Student: The design is a nanobody against adenosylhomocysteine nucleosidase from Acidobacteriaceae.

Target: MKIGIIAALPDELKPLVRGWGRVKGMAKGVSMWRRPGGPDEILAVCGGMGSAAALRAFAAAEADGPLDLVLSVGWAGALTGEENLSHVMSEIVDAQTGERFLLTEGERRLRVVTAARVADAAEKRRLRESYGAVLVDMEAAAIARLAQMRGIPMCCFKAVSDGAGAELPDINPFIGADGQLMLPRFLAHVAVRPQFWGALIEMGSRGPKAAKELARTIEAFLVEKDFAAVNRTGVIGKTEADPLRG

Starting nanobody: QVQLVESGGGSVQAGGSLRLSCAASGSLGDNYILAWFRQAPGKGREGVAVIGDGTEYADAVKGRFTISQDNAKNTLYLQMNSLKPEDTAMYYCAALELTKDGGSWTINFENIYWGQGTQVTVSS

How does it sit?

Tutor: Structures and effects on binding are all computed here, not measured. Numbering is sequential along each chain, not by an antibody scheme. The nanobody lies mainly along the target's helical stretch from Pro184 to Ile201. Its CDR2 covers Pro184 through Val192, with Glu56 forming a salt bridge to the target's Arg193. CDR3 and framework Phe37 gather around the target's Trp197, while binder Ser104 hydrogen-bonds to Asp11.

Student: Edits go into the best design so far, the parent, and I name them by binder position. What does tyrosine in place of Gly52 do?

Tutor: Predicted binding improves, and this mutant becomes the parent. The CDR2 glycine makes no steady contact, whereas tyrosine packs against the target's Pro184 and Leu187. Covering that nonpolar surface probably outweighs Val50 losing the target's Ala191.

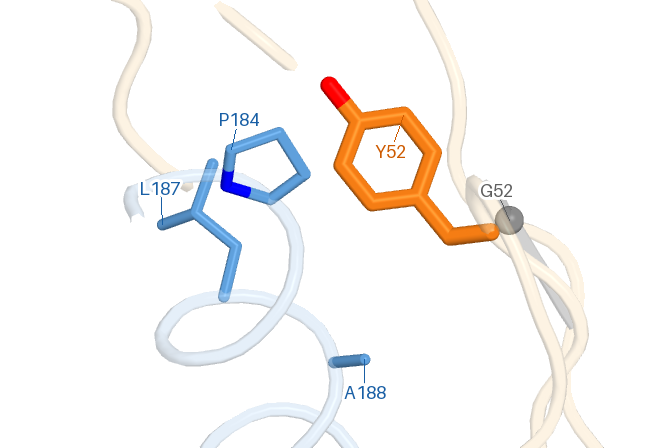
Tyrosine (orange) in place of Gly52 (gray), with target Pro184, Leu187 and Ala188 (blue). These views use one predicted model apiece and draw its polar contacts as dashes; the text goes by what most predictions agree on, which may be fewer bonds.

Student: What about tyrosine in place of both Asp53 and Ile107, isoleucine in place of Leu98, and valine in place of Glu110?

Tutor: Predicted binding falls sharply. The pose shifts, position 107 trades the target's Leu187 and Ala191 for Leu183, and Val110 loses Ile201. Ile98 reaches the target's Pro184, but position 53 leaves it. No single edit can be blamed.

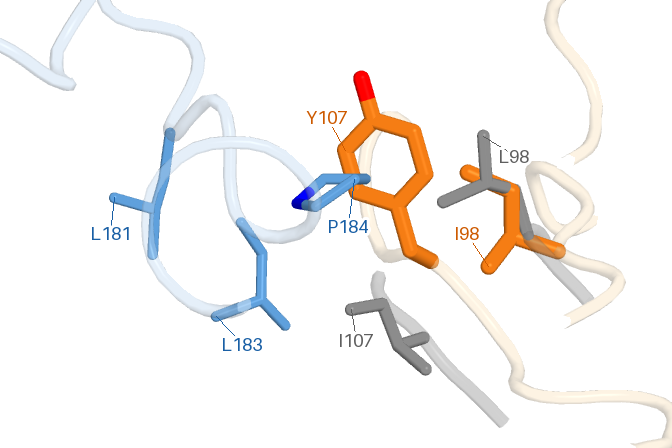
Tyrosine in place of Ile107 and isoleucine in place of Leu98, old binder overlaid on the new pose, with target Leu181, Leu183 and Pro184.

Student: Histidine in place of Tyr57?

Tutor: Predicted binding is essentially unchanged, so the parent stays. This CDR2 tyrosine only grazes the target's Arg193 and histidine makes no steady contact, so little seems at stake.

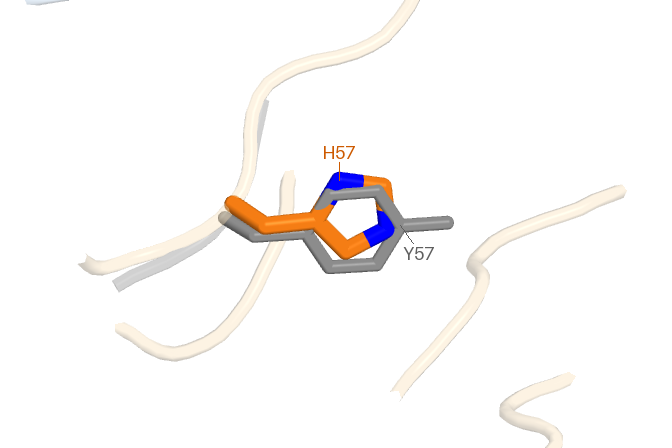
Histidine in place of Tyr57, with no target residue near enough to draw.

Student: Take phenylalanine in place of Tyr52, threonine in place of Asp53, tyrosine in place of Gly102 and glutamate in place of Phe109.

Tutor: Predicted binding is greatly reduced, and no reliable pose emerges. Glutamate may suit the greasy patch of target Trp197, Leu200 and Ile201 poorly, but there are no dependable contacts to check that against.

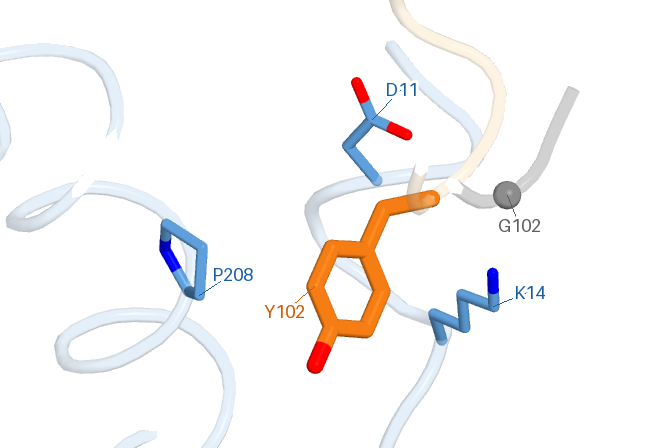
Tyrosine in place of Gly102, with target Asp11, Lys14 and Pro208.

Student: And proline in place of Phe109, alone?

Tutor: Predicted binding holds about level, and the parent is kept. Yet this CDR3 position loses the target's Trp197, Leu200 and Ile201. The pose shifts, bringing binder Ile33 onto Pro184 and Tyr52 onto Arg185. That may compensate, though the contacts don't fully explain the result.

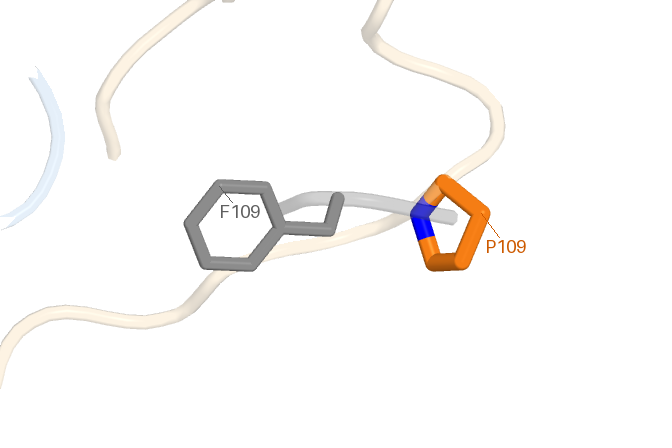
Proline in place of Phe109, old binder overlaid on the new pose, with no target residue near enough to draw.

Student: Isoleucine in place of Asp53?

Tutor: There is no real change in predicted binding, so the edit is left out. Both side chains rest on the target's Pro184, which suggests the charge matters little.

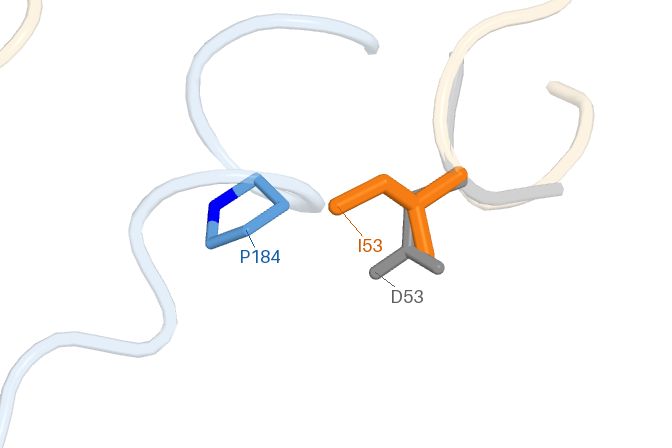
Isoleucine in place of Asp53, with target Pro184.

Student: How does threonine in place of Tyr52 fare?

Tutor: It reduces predicted binding. Threonine only brushes the target's Pro184 and Ala188, and neighboring Asp53 also loses Pro184. It is probably too short to cover what the ring covers.

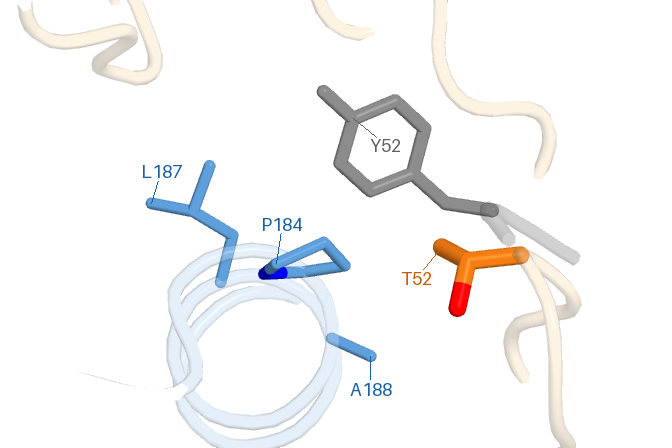
Threonine in place of Tyr52, with target Pro184, Leu187 and Ala188.

Student: Glutamine in place of Ile107?

Tutor: Predicted binding drops steeply. The CDR3 isoleucine packs against the target's Leu187 and Ala191, while glutamine finds no steady partner. The pose moves, and binder Phe37 and Tyr52 lose contacts too. A polar amide appears ill suited to this hydrophobic helix face.

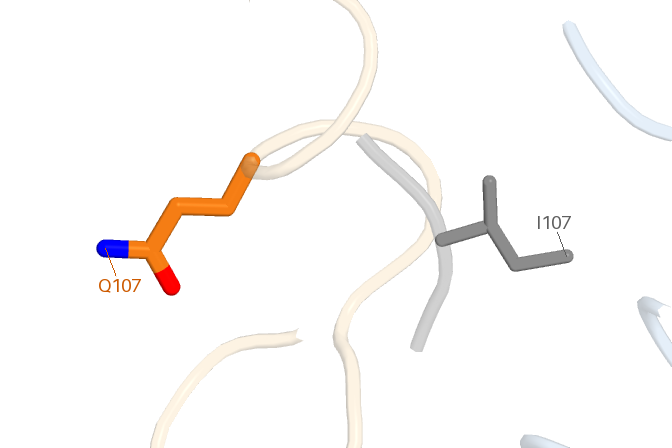
Glutamine in place of Ile107, old binder overlaid on the new pose, with no target residue near enough to draw.

Student: Consider glutamine in place of Tyr52, phenylalanine in place of Leu98, glutamate in place of Asp101 and leucine in place of Phe109.

Tutor: The mutant shows a large loss of predicted binding. Glu101 gains a salt bridge to the target's Lys14, but Gln52 scarcely reaches Pro184, Phe98 has no steady contact, and Leu109 gives up Leu200. Losing the ring at 52 may contribute, as it seems to with threonine.

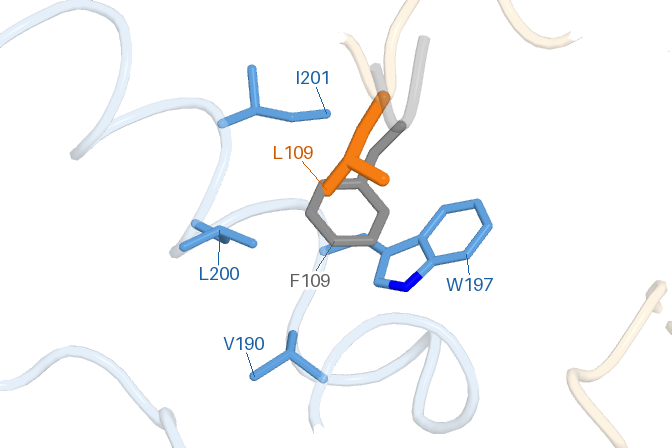
Leucine in place of Phe109, with target Val190, Trp197, Leu200 and Ile201.

Student: What of threonine in place of Ile33, alanine in place of Val50, asparagine in place of Asp53 and leucine in place of Ile107?

Tutor: Together they reduce predicted binding. Ala50 loses the target's Val192, Leu107 loses Ala191, and Asn53 loosens from Pro184. Thr33 in CDR1 gains the target's Ala188 and polar contacts appear elsewhere, but these apparently cannot offset the lost packing.

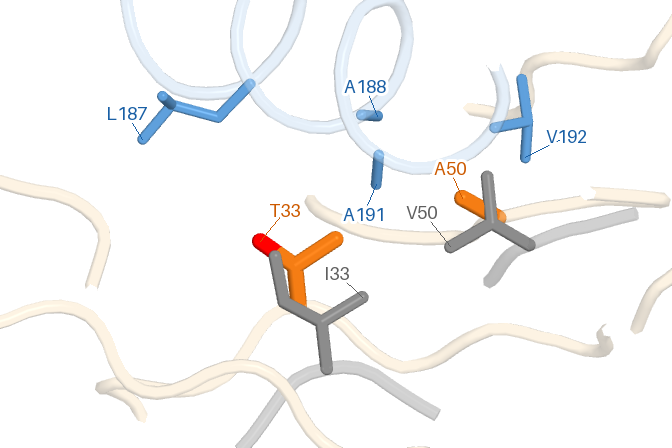
Alanine in place of Val50 and threonine in place of Ile33, with target Leu187, Ala188, Ala191 and Val192.

Student: Glutamate in place of Asp53?

Tutor: Predicted binding stays about the same, as does the parent. The longer acid still leans on the target's Pro184 and finds no new partner.

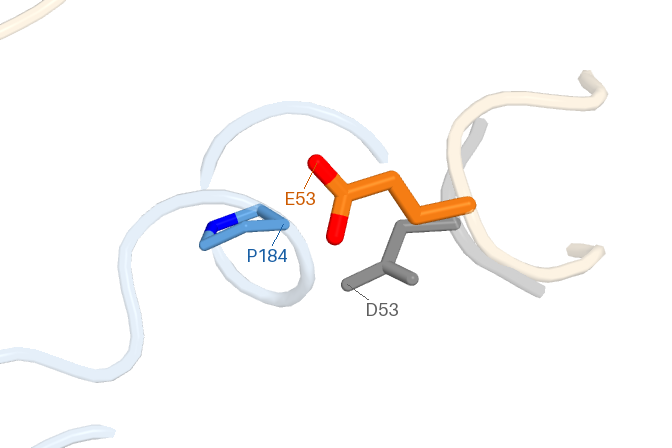
Glutamate in place of Asp53, with target Pro184.

Student: Tyrosine in place of Ser104?

Tutor: It leaves predicted binding about level and is not kept. In the parent this CDR3 serine only skims the target's Asp11 and Leu183. Tyrosine packs against both and Pro10, so added contact need not bring a gain.

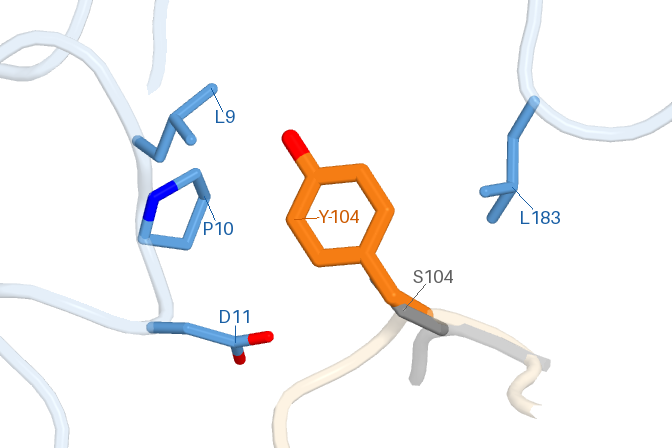
Tyrosine in place of Ser104, with target Leu9, Pro10, Asp11 and Leu183.

Student: Phenylalanine in place of Leu96?

Tutor: This improves predicted binding, giving a new parent. Both CDR3 side chains touch the target's Ala191 and Trp197, but the ring may fill that space better. Binder Ile33 gains Leu187 and Ala188, and Asp53 gains a backbone hydrogen bond with Arg185, although binder Tyr52, Asp53 and Ile107 each shed a packing contact.

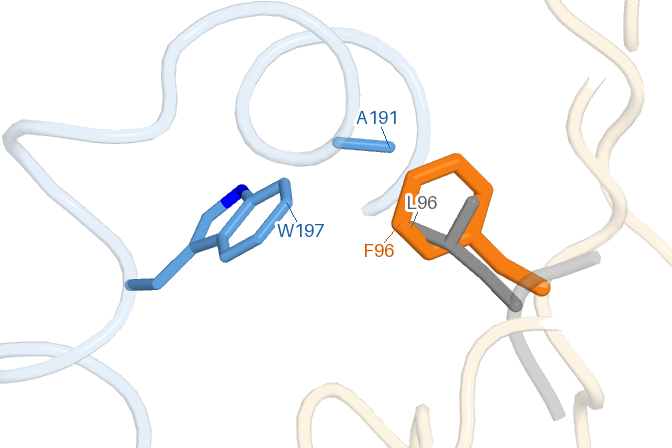
Phenylalanine in place of Leu96, with target Ala191 and Trp197.

Student: Isoleucine in place of Val50?

Tutor: Predicted binding is reduced. The CDR2 side chain still meets the target's Ala188 and Val192, but binder Ile33 and Phe37 lose contacts along that helix while other CDR2 residues gain some. The extra carbon may crowd a snug site.

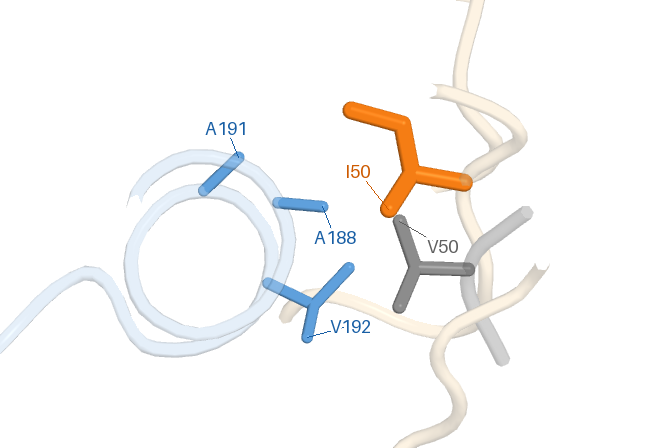
Isoleucine in place of Val50, with target Ala188, Ala191 and Val192.

Student: What happens with aspartate in place of Glu56, valine in place of Ala58, lysine in place of Thr99 and leucine in place of Phe109?

Tutor: Predicted binding is improved, and all four carry forward. Asp56 keeps the hydrogen bond to the target's His189 and the salt bridge to Arg193, and binder Tyr57 gains a backbone hydrogen bond with Arg193. Val58 grazes the target, Lys99 has no steady contact, and Leu109 retains only Trp197. A better fit around Arg193 is plausible, but no edit is isolated.

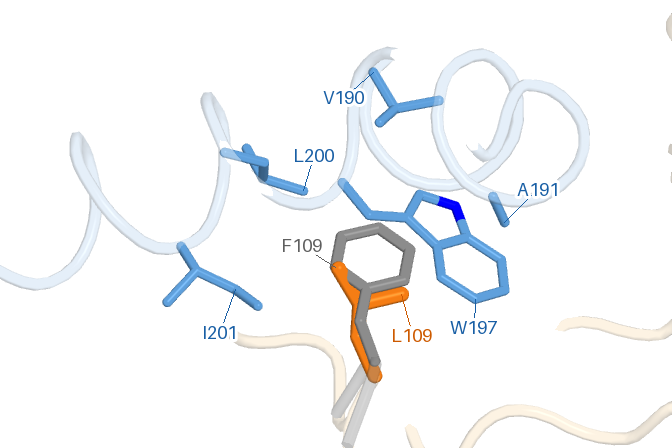
Leucine in place of Phe109, with target Val190, Ala191, Trp197, Leu200 and Ile201.

Student: And glycine in place of Asp56, aspartate in place of Phe96, glutamate in place of Asp101 and phenylalanine in place of Leu109?

Tutor: The reduction in predicted binding is large. Gly56 loses the target's His189 and Arg193, and Asp96 loses Ala191 and Trp197. Glu101 still only grazes the target's Lys14. Phe109 regains broad packing and CDR3 adds hydrogen bonds to Lys14, but losing both a polar and a hydrophobic anchor probably costs more.

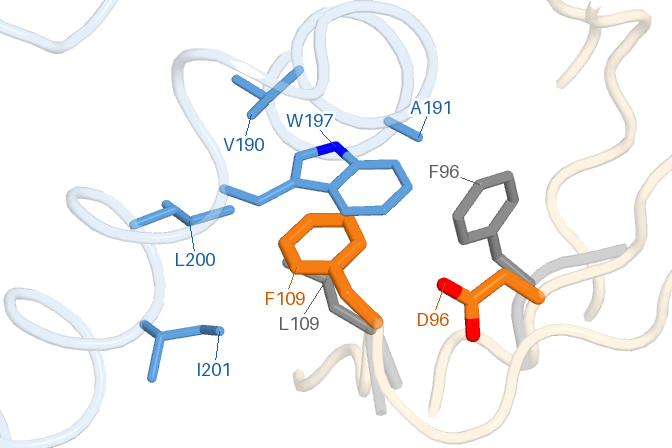
Phenylalanine in place of Leu109 and aspartate in place of Phe96, with target Val190, Ala191, Trp197, Leu200 and Ile201.

Student: Which design comes out best?

Tutor: The parent carrying Tyr52, Asp56, Val58, Phe96, Lys99 and Leu109. Its predicted binding is greatly improved over the start, and its interface is modelled confidently.

Final nanobody: QVQLVESGGGSVQAGGSLRLSCAASGSLGDNYILAWFRQAPGKGREGVAVIYDGTDYVDAVKGRFTISQDNAKNTLYLQMNSLKPEDTAMYYCAAFELKKDGGSWTINLENIYWGQGTQVTVSS

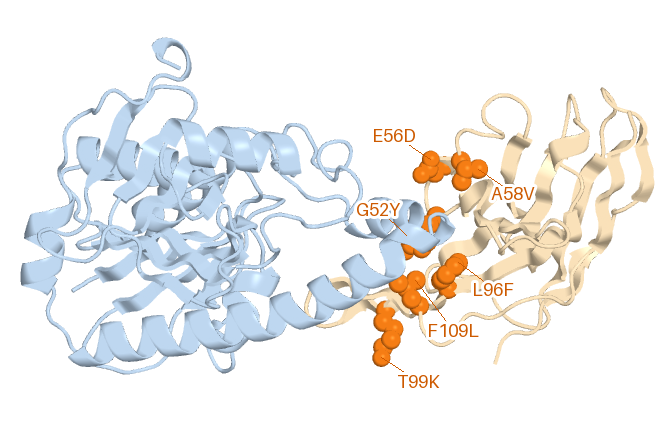
The whole final complex, target pale blue and nanobody pale orange, with side chains that differ from the start as orange spheres.

Student: So what does this target want?

Tutor: The predictions favor well-fitted nonpolar cover of its helical face. That means tyrosine at binder position 52 against Pro184, phenylalanine at 96 against Ala191 and Trp197, isoleucine at 107 against Leu187, and valine at 50 against Ala188 and Val192. Binder Phe37, Leu109 and Ile112 also surround Trp197, though 109 tolerates some change. An acid at 56 pairs with the target's His189 and Arg193, but its value is never isolated. Binder positions 53, 57 and 104 accept the single edits tried.

The predictions argue against a short polar residue at 52, a polar one at 107 and extra bulk at 50. Acids at 96 or 109 look risky too, though that evidence comes only from combined edits.